# Side-chain requirements for a minibinder against HPr

A binder for this site on the phosphocarrier protein HPr, from Negativicutes, has to cover exposed hydrophobic side chains while accommodating the polar groups among them. Isoleucine, leucine and methionine share a mostly helical surface with serine hydroxyls, backbone groups and a charged arginine. The starting design is a minibinder of 68 residues. All structures and effects on binding described here are computed, not measured.

Target sequence: MCQTVHCAVKGRLVGFRFILDGSDCIMTQEVVTIENKTGIHARPASIFVQTATKFKSKIQLKAKGKTVDAKSILMIMSLGLVKGTEITILADGPDEADAVKALKDLVDSKFGEE

Starting binder sequence: DLSELDRFALDAINYVDDNGLDGDDAARTGRALFKRNFEDYAKNNPVSDYMREKFEKFTEILVKALKQ

Predicted complex (target, then binder):
Amino acid sequence: MCQTVHCAVKGRLVGFRFILDGSDCIMTQEVVTIENKTGIHARPASIFVQTATKFKSKIQLKAKGKTVDAKSILMIMSLGLVKGTEITILADGPDEADAVKALKDLVDSKFGEE
Amino acid sequence: DLSELDRFALDAINYVDDNGLDGDDAARTGRALFKRNFEDYAKNNPVSDYMREKFEKFTEILVKALKQ
Repeated sequence: MCQTVHCAVKGRLVGFRFILDGSDCIMTQEVVTIENKTGIHARPASIFVQTATKFKSKIQLKAKGKTVDAKSILMIMSLGLVKGTEITILADGPDEADAVKALKDLVDSKFGEE
Repeated sequence: DLSELDRFALDAINYVDDNGLDGDDAARTGRALFKRNFEDYAKNNPVSDYMREKFEKFTEILVKALKQ
């Protein structure tokens, strides 16, 4: 199933297509759940941010009603992401689809942890 | 600039991880490194009250994250 996301203005994201309200809203997002037993502590947060920083796109992480810069390790850690927390990864830029996929795969793989 | 605080935090975390520190040792060492780098930055750059306030707040966040 295609898990693509669209601009979050008032619509929902649908694939790579950007069809909402005549605006050229080009972004991708993905919803994923934290599976690490200890959540996103210092090491997983470091891996996440270093991976995110490799992409040119603007990347945001939304959780617990807050949206933070996914390239800021202090902001990521400030969210207190525990096992079972649902997060949304949003990317807007030339490599947005690759960014979202890479970060989703990283979360799904539990940052290489058990 | 708050991006410097992110860099100091990342450097502290990487050091702790590279040296196999955990628990209280990781928190103590990471805090010391974060503070040292901030103080070194402050010697050569103006630091606003806002940045100093964020440094204090982020110190506690870093310590908590490293104790995990």

On binder helix 1, D6 hydrogen-bonds to target S72 and the backbone of I73 and L74. Binder A9, L10 and I13 together cover target A42, S46, I73, L74 and M77. Binder N14 hydrogen-bonds to target S46, and D17 forms a salt bridge with target R43. On binder helix 3, F58, I61, A65 and L66 lie across target L74, M75, M77, S78 and A42, while the terminal Q68 rests against target H41.

Each variant is made from the best design so far and compared with it. All edits are to the binder.

## Helix 1 against target A42 and the S72 region

With I13V applied, binding to the target is predicted to be enhanced. Isoleucine at this helix 1 position contacts target A42, I73 and M77, whereas valine, one carbon smaller, keeps A42 and I73 but no longer reaches M77. A lost contact does not itself explain the gain, although the shorter branched side chain may let the helix settle more comfortably. I13V is carried forward.

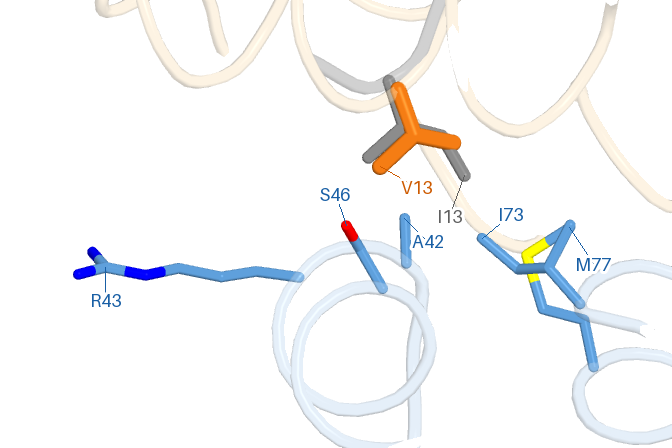
I13V near target A42, R43, S46, I73 and M77, with the old side chain gray, the new one orange and target residues blue. The close-ups each come from a single predicted structure, whose polar contacts are dashed; some don't hold up in repeat predictions, and the text doesn't count them.

With V13I and L66P, the computed affinity for the target falls sharply. The restored isoleucine touches target A42 and I73, as valine does, but proline in helix 3 loses the leucine's contact with A42. Binder A65 also leaves target A42 and M77, and D6 loses its bond to the target I73 backbone. Undoing I13V probably costs something, and proline, which lacks the amide hydrogen needed for helical bonding, may add to the loss by distorting helix 3.

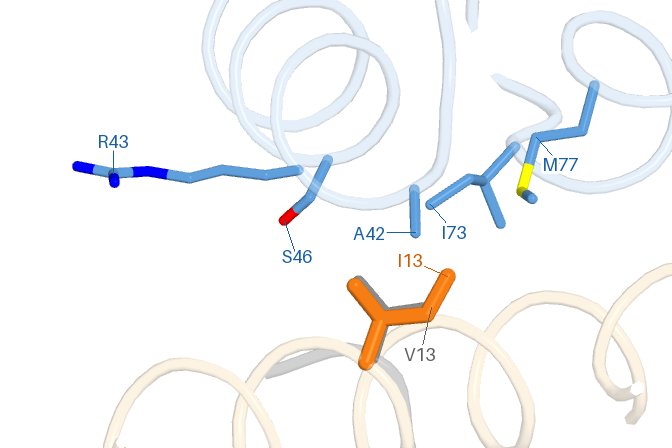
V13I beside target A42, R43, S46, I73 and M77.

Swap in D6I and the design ends up a far weaker binder in the prediction. The aspartate on helix 1 hydrogen-bonds to target S72 and the backbone of I73 and L74, an arrangement well suited to a carboxylate accepting from hydroxyl and amide groups. Isoleucine's side chain can make none of these bonds. The variant cannot be placed reliably on the target, so its new contacts are unknown.

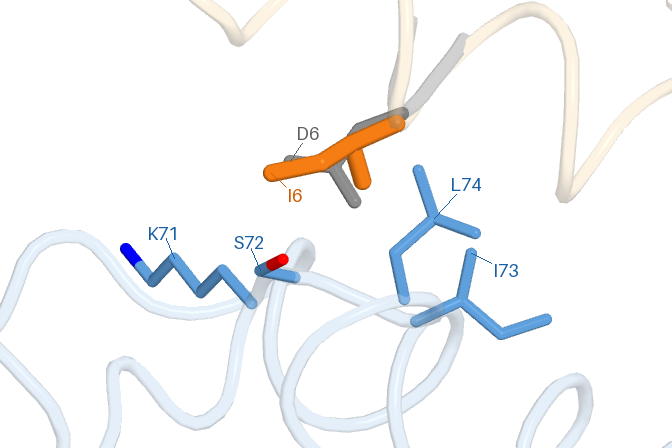
D6I laid onto the earlier design's pose, with target K71, S72, I73 and L74.

D6L on the binder likewise sends predicted binding far below that of the best design so far, again without a dependable bound arrangement. Leucine resembles aspartate in shape and suits a helix better than isoleucine does. The two results together suggest that the missing polar group matters more than where the side chain branches.

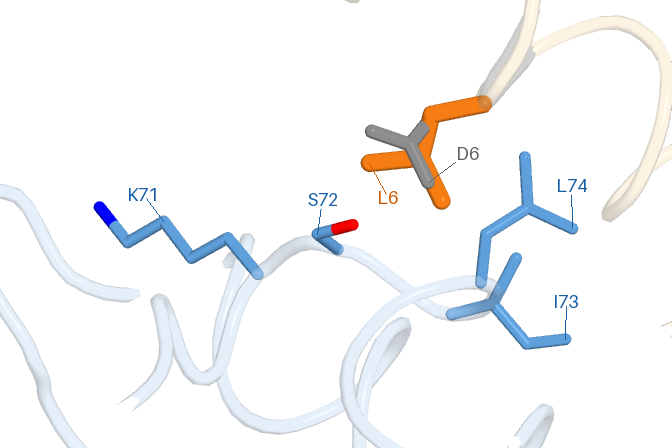
D6L superposed on the earlier design's pose, with target K71, S72, I73 and L74.

On this prediction, V13A would make binding weaker. Valine sits against target A42 and I73, while alanine only grazes A42, S46 and I73. Position 13 thus appears to have a preferred size, with alanine too small to fill the space and isoleucine larger than is useful.

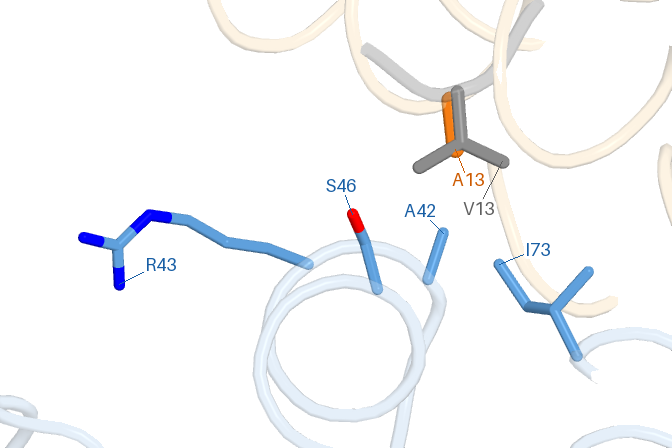
V13A facing target A42, R43, S46 and I73.

## The binder's N-terminus and the ends of the contact helices

With L2M applied, modelled binding to the target is enhanced. Position 2 lies in the binder's N-terminal loop, where neither leucine nor methionine makes a persistent contact with HPr, so the contacts do not explain the gain. The best design so far now carries L2M and I13V.

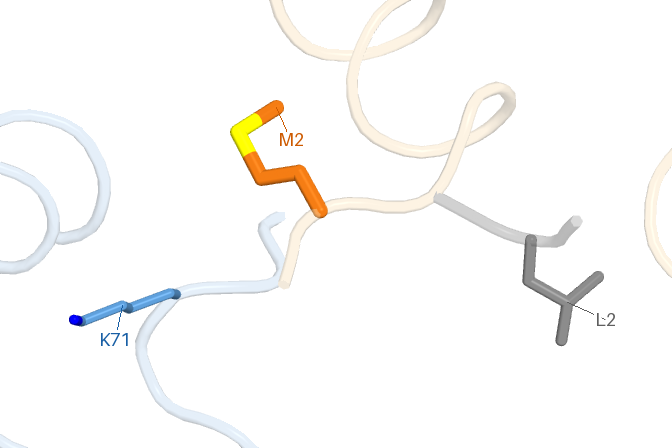
L2M near target K71, with the old binder laid onto the new pose.

With D6N and A65W, the predicted affinity falls steeply. Asparagine stays against target S72 and bonds to the I73 backbone, but lacks the aspartate's hydrogen bonds to S72 and L74. On helix 3, A65 in the best design so far touches target A42 and M77 and makes a backbone-to-backbone hydrogen bond with A42. Tryptophan extends the packing to target H41 and A45 but loses that bond.

Elsewhere, binder L62 gains contact with target M77, while L10 loses target Q50 and L66 loses target A42. Both edits remove hydrogen bonds, and the decline cannot be assigned to either alone.

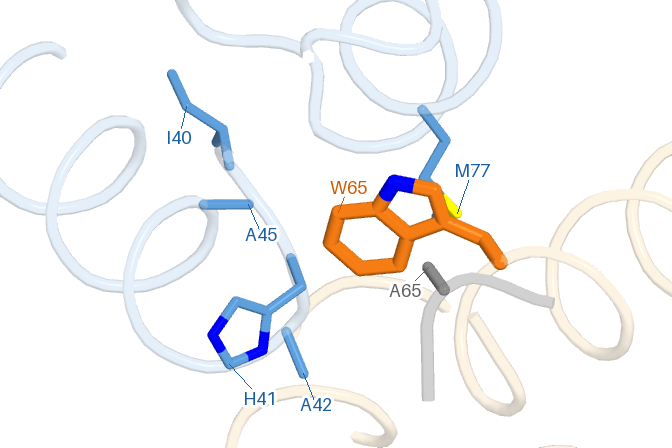
A65W among target I40, H41, A42, A45 and M77.

Swap in D1E and M2D and the design is expected to bind more weakly. Neither loop position holds a stable contact with the target before or after, leaving no direct explanation at the interface. The pair removes the previously favorable methionine and adds a negative charge, but the two edits are not tested separately.

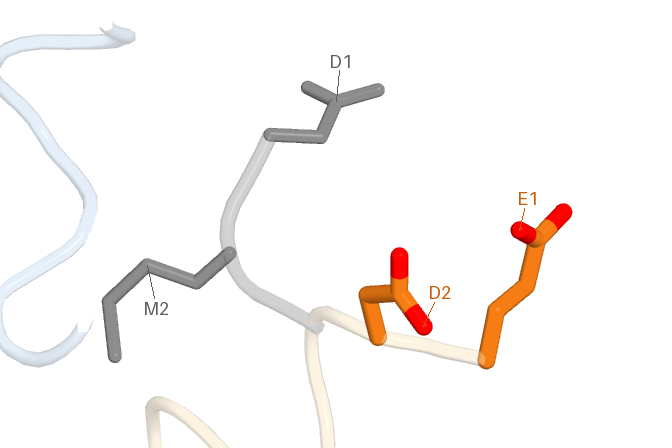
D1E and M2D, with the old binder laid onto the new pose and no target residue close enough to draw.

D17E on the binder leaves predicted binding about level with the best design so far. Aspartate on helix 1 both lies against target R43 and forms a salt bridge with it, whereas the longer glutamate keeps only the packing. This suggests that the salt bridge contributes little, at least while a negative charge remains nearby. D17 is retained.

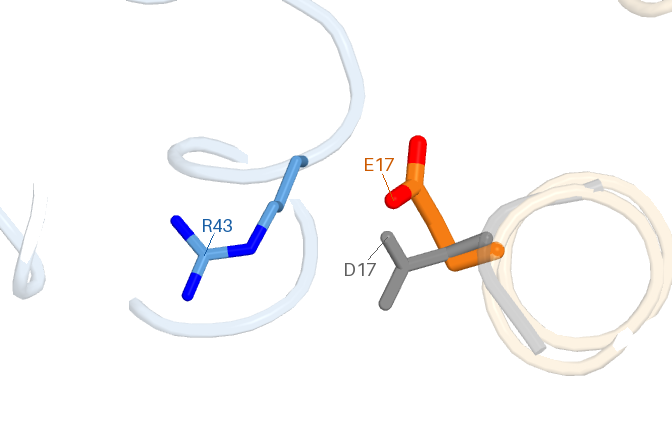
D17E next to target R43.

## The hydrophobic patch around target L74 and M77

On this prediction, L5V with A65G would make binding weaker. At position 5 on helix 1, leucine and valine both merely brush target L74. Glycine at 65 preserves the backbone hydrogen bond with target A42 but has no methyl group to pack against A42 and M77. Binder F58 also loses target M75. Reduced packing and glycine's low helix propensity are plausible causes, although a contribution from L5V cannot be excluded.

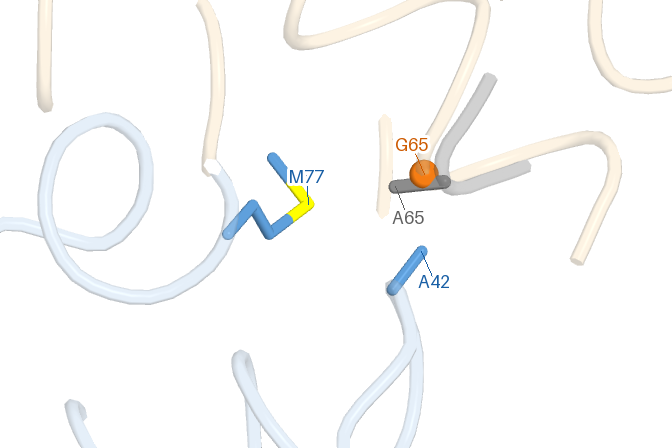
A65G opposite target A42 and M77.

With L5A applied, binding is predicted to be roughly maintained. Alanine, like leucine, makes only glancing contact with target L74, so a large side chain seems unnecessary here. The contact between binder F58 and target M75 disappears again, this time without evident cost. The edit is not carried forward.

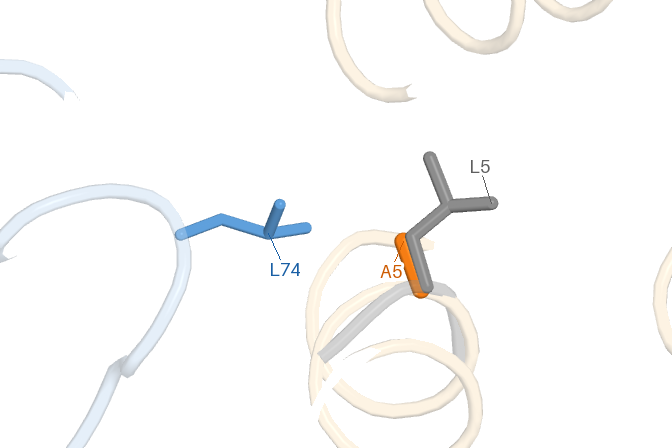
L5A beside target L74.

With D6Y, the computed affinity falls a long way. The aspartate's hydrogen bonds to target S72, I73 and L74 give way to a complex too uncertain for contacts to be assigned. Tyrosine has a hydroxyl, but carries it at the end of a bulky, uncharged ring that probably cannot stand in for a compact carboxylate.

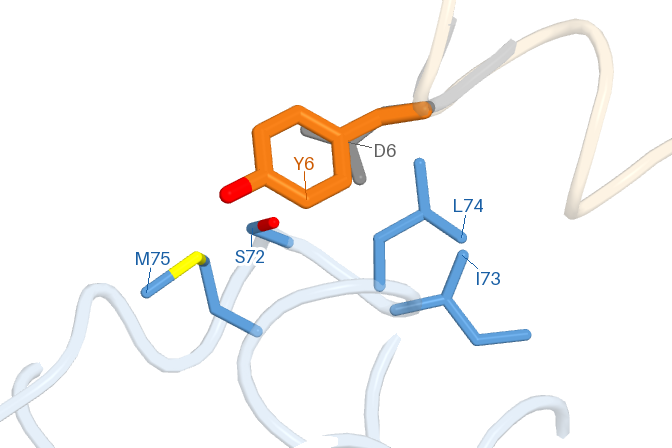
D6Y laid onto the earlier design's pose, with target S72, I73, L74 and M75.

Swap in F58L and the modelled design ends up a weaker binder. Phenylalanine on helix 3 spans target L74 and M75, while leucine reaches only L74. The broader aromatic ring may cover this hydrophobic surface better. Because L5A also loses the M75 contact with little effect, that contact alone is unlikely to account for the difference.

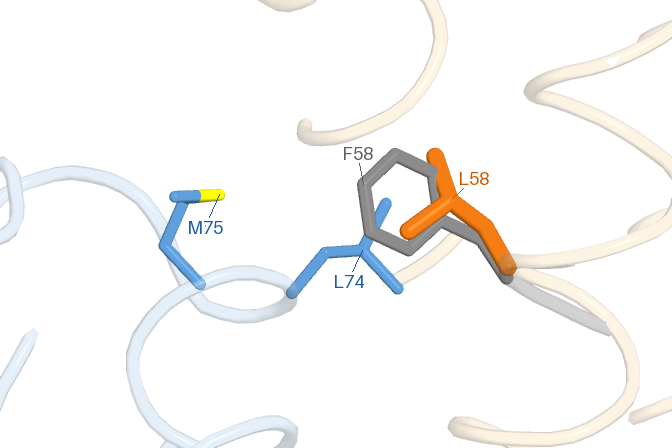
F58L facing target L74 and M75.

I61M on the binder lowers predicted binding relative to the best design so far. Methionine keeps this helix 3 position against target M77 and S78 and adds L74. However, binder D6 loses its bond to the target I73 backbone, and A65 loses target M77. The longer, more flexible side chain may gain its extra contact at the expense of the fit elsewhere.

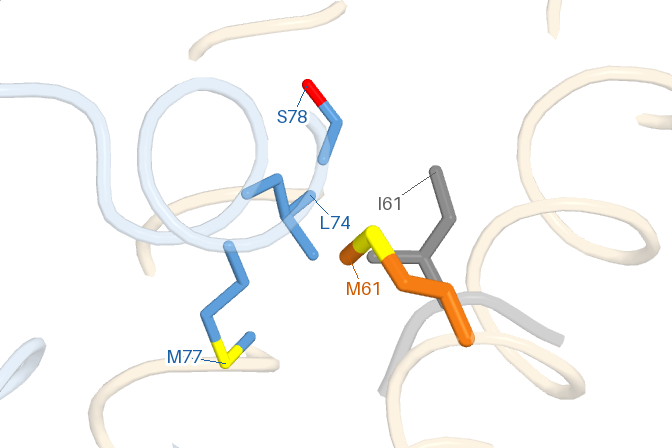
I61M with target L74, M77 and S78.

## The N-terminal edge and the helix 3 contact with target A42

On this prediction, D1Q with L5M would make binding stronger. Glutamine removes a negative charge from the N-terminal loop and, like aspartate, has no lasting target contact. Methionine at position 5 skims target L74 much as leucine does. Binder V13 gains contact with target S46, which may reflect a small shift of helix 1, but the contacts at the edited positions do not explain the result and neither edit can be credited alone. Both are carried forward with L2M and I13V.

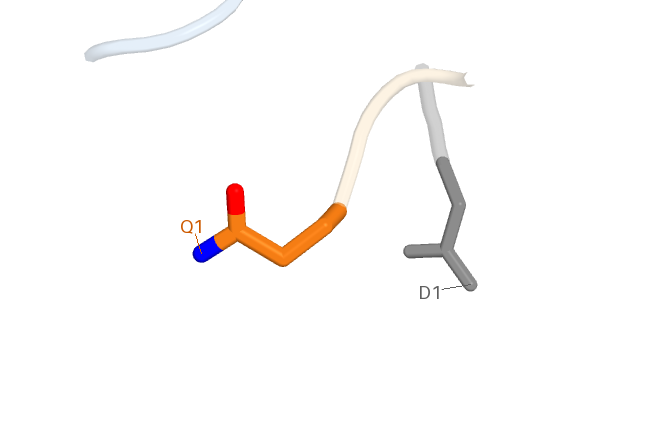
D1Q, with no target residue near enough to be drawn.

With A65I applied, binding to the target is expected to be reduced. Isoleucine keeps the alanine's packing against target A42 and M77 and adds H41, but the backbone hydrogen bond with A42 is lost. Binder D6 gains packing against target L74, while V13 loses target S46 and L66 loses target A42. As with tryptophan, extra bulk at position 65 may hold the two backbones apart.

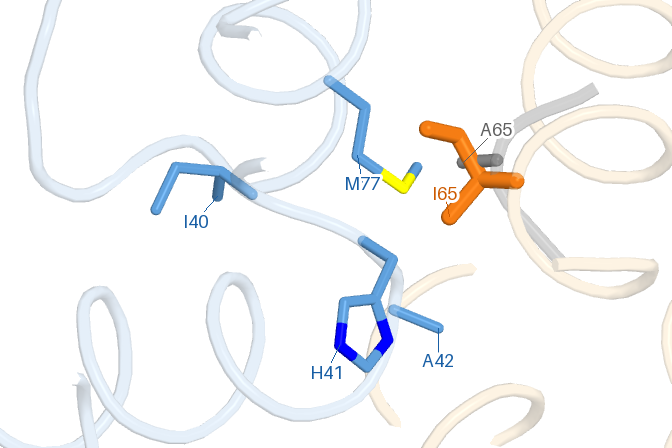
A65I among target I40, H41, A42 and M77.

With L66F, the predicted affinity falls. Both side chains lie against target A42 from the end of helix 3, and binder Q68 even gains a hydrogen bond to the backbone of target T38. These contacts do not account for the decline, though the larger, rigid ring may fit less easily than leucine.

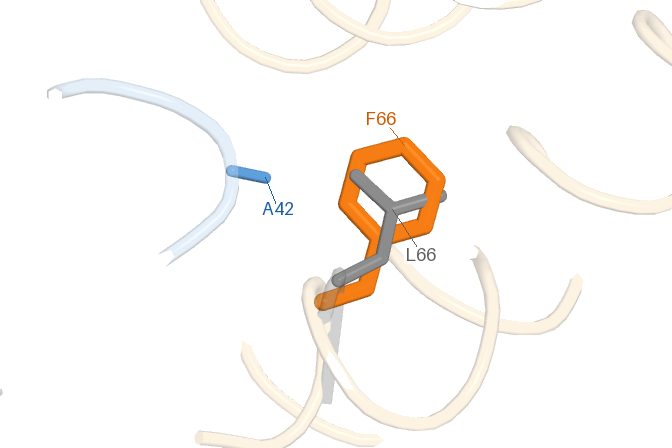
L66F beside target A42.

## What the site asks of a binder

The best design overall carries D1Q, L2M, L5M and I13V. It is predicted to bind far better than the starting design, and its interface is modelled with confidence.

Final binder sequence: QMSEMDRFALDAVNYVDDNGLDGDDAARTGRALFKRNFEDYAKNNPVSDYMREKFEKFTEILVKALKQ

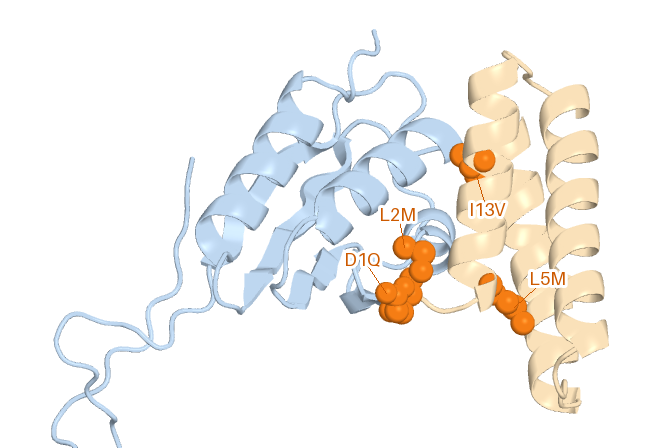
The whole final complex, with the target pale blue, the binder pale orange and side chains that differ from the start as orange spheres.

The predictions favor a compact polar anchor beside closely fitted hydrophobic side chains. The anchor is binder D6, which hydrogen-bonds to target S72 and the backbone of I73 and L74. Every variant that replaces it fares far worse, although asparagine is tried only alongside another edit. Further along helix 1, valine is preferred to isoleucine or alanine at position 13, against target A42, S46 and I73. Binder position 17 accepts either aspartate or glutamate next to target R43. Binder A9 and L10 add packing, and N14 hydrogen-bonds to target S46 and Q50, but these positions are not varied.

On helix 3, the predictions favor aromatic F58 over target L74, branched I61 against target M77 and S78, and L66 against target A42. Alanine appears to suit position 65 because it supplies some packing while letting the backbones meet. Away from the main contacts, methionine at binder position 2 and the pairing of Q1 with M5 are favored for reasons that remain unclear.

The changes to avoid, on these predictions, are hydrophobic or aromatic residues at position 6, trimming V13 to alanine or F58 to leucine, and longer or bulkier side chains at 61, 65 and 66, even when they add contacts. Glycine at 65, proline at 66 and aspartate at 2 are also suspect, although each appears only in a paired edit.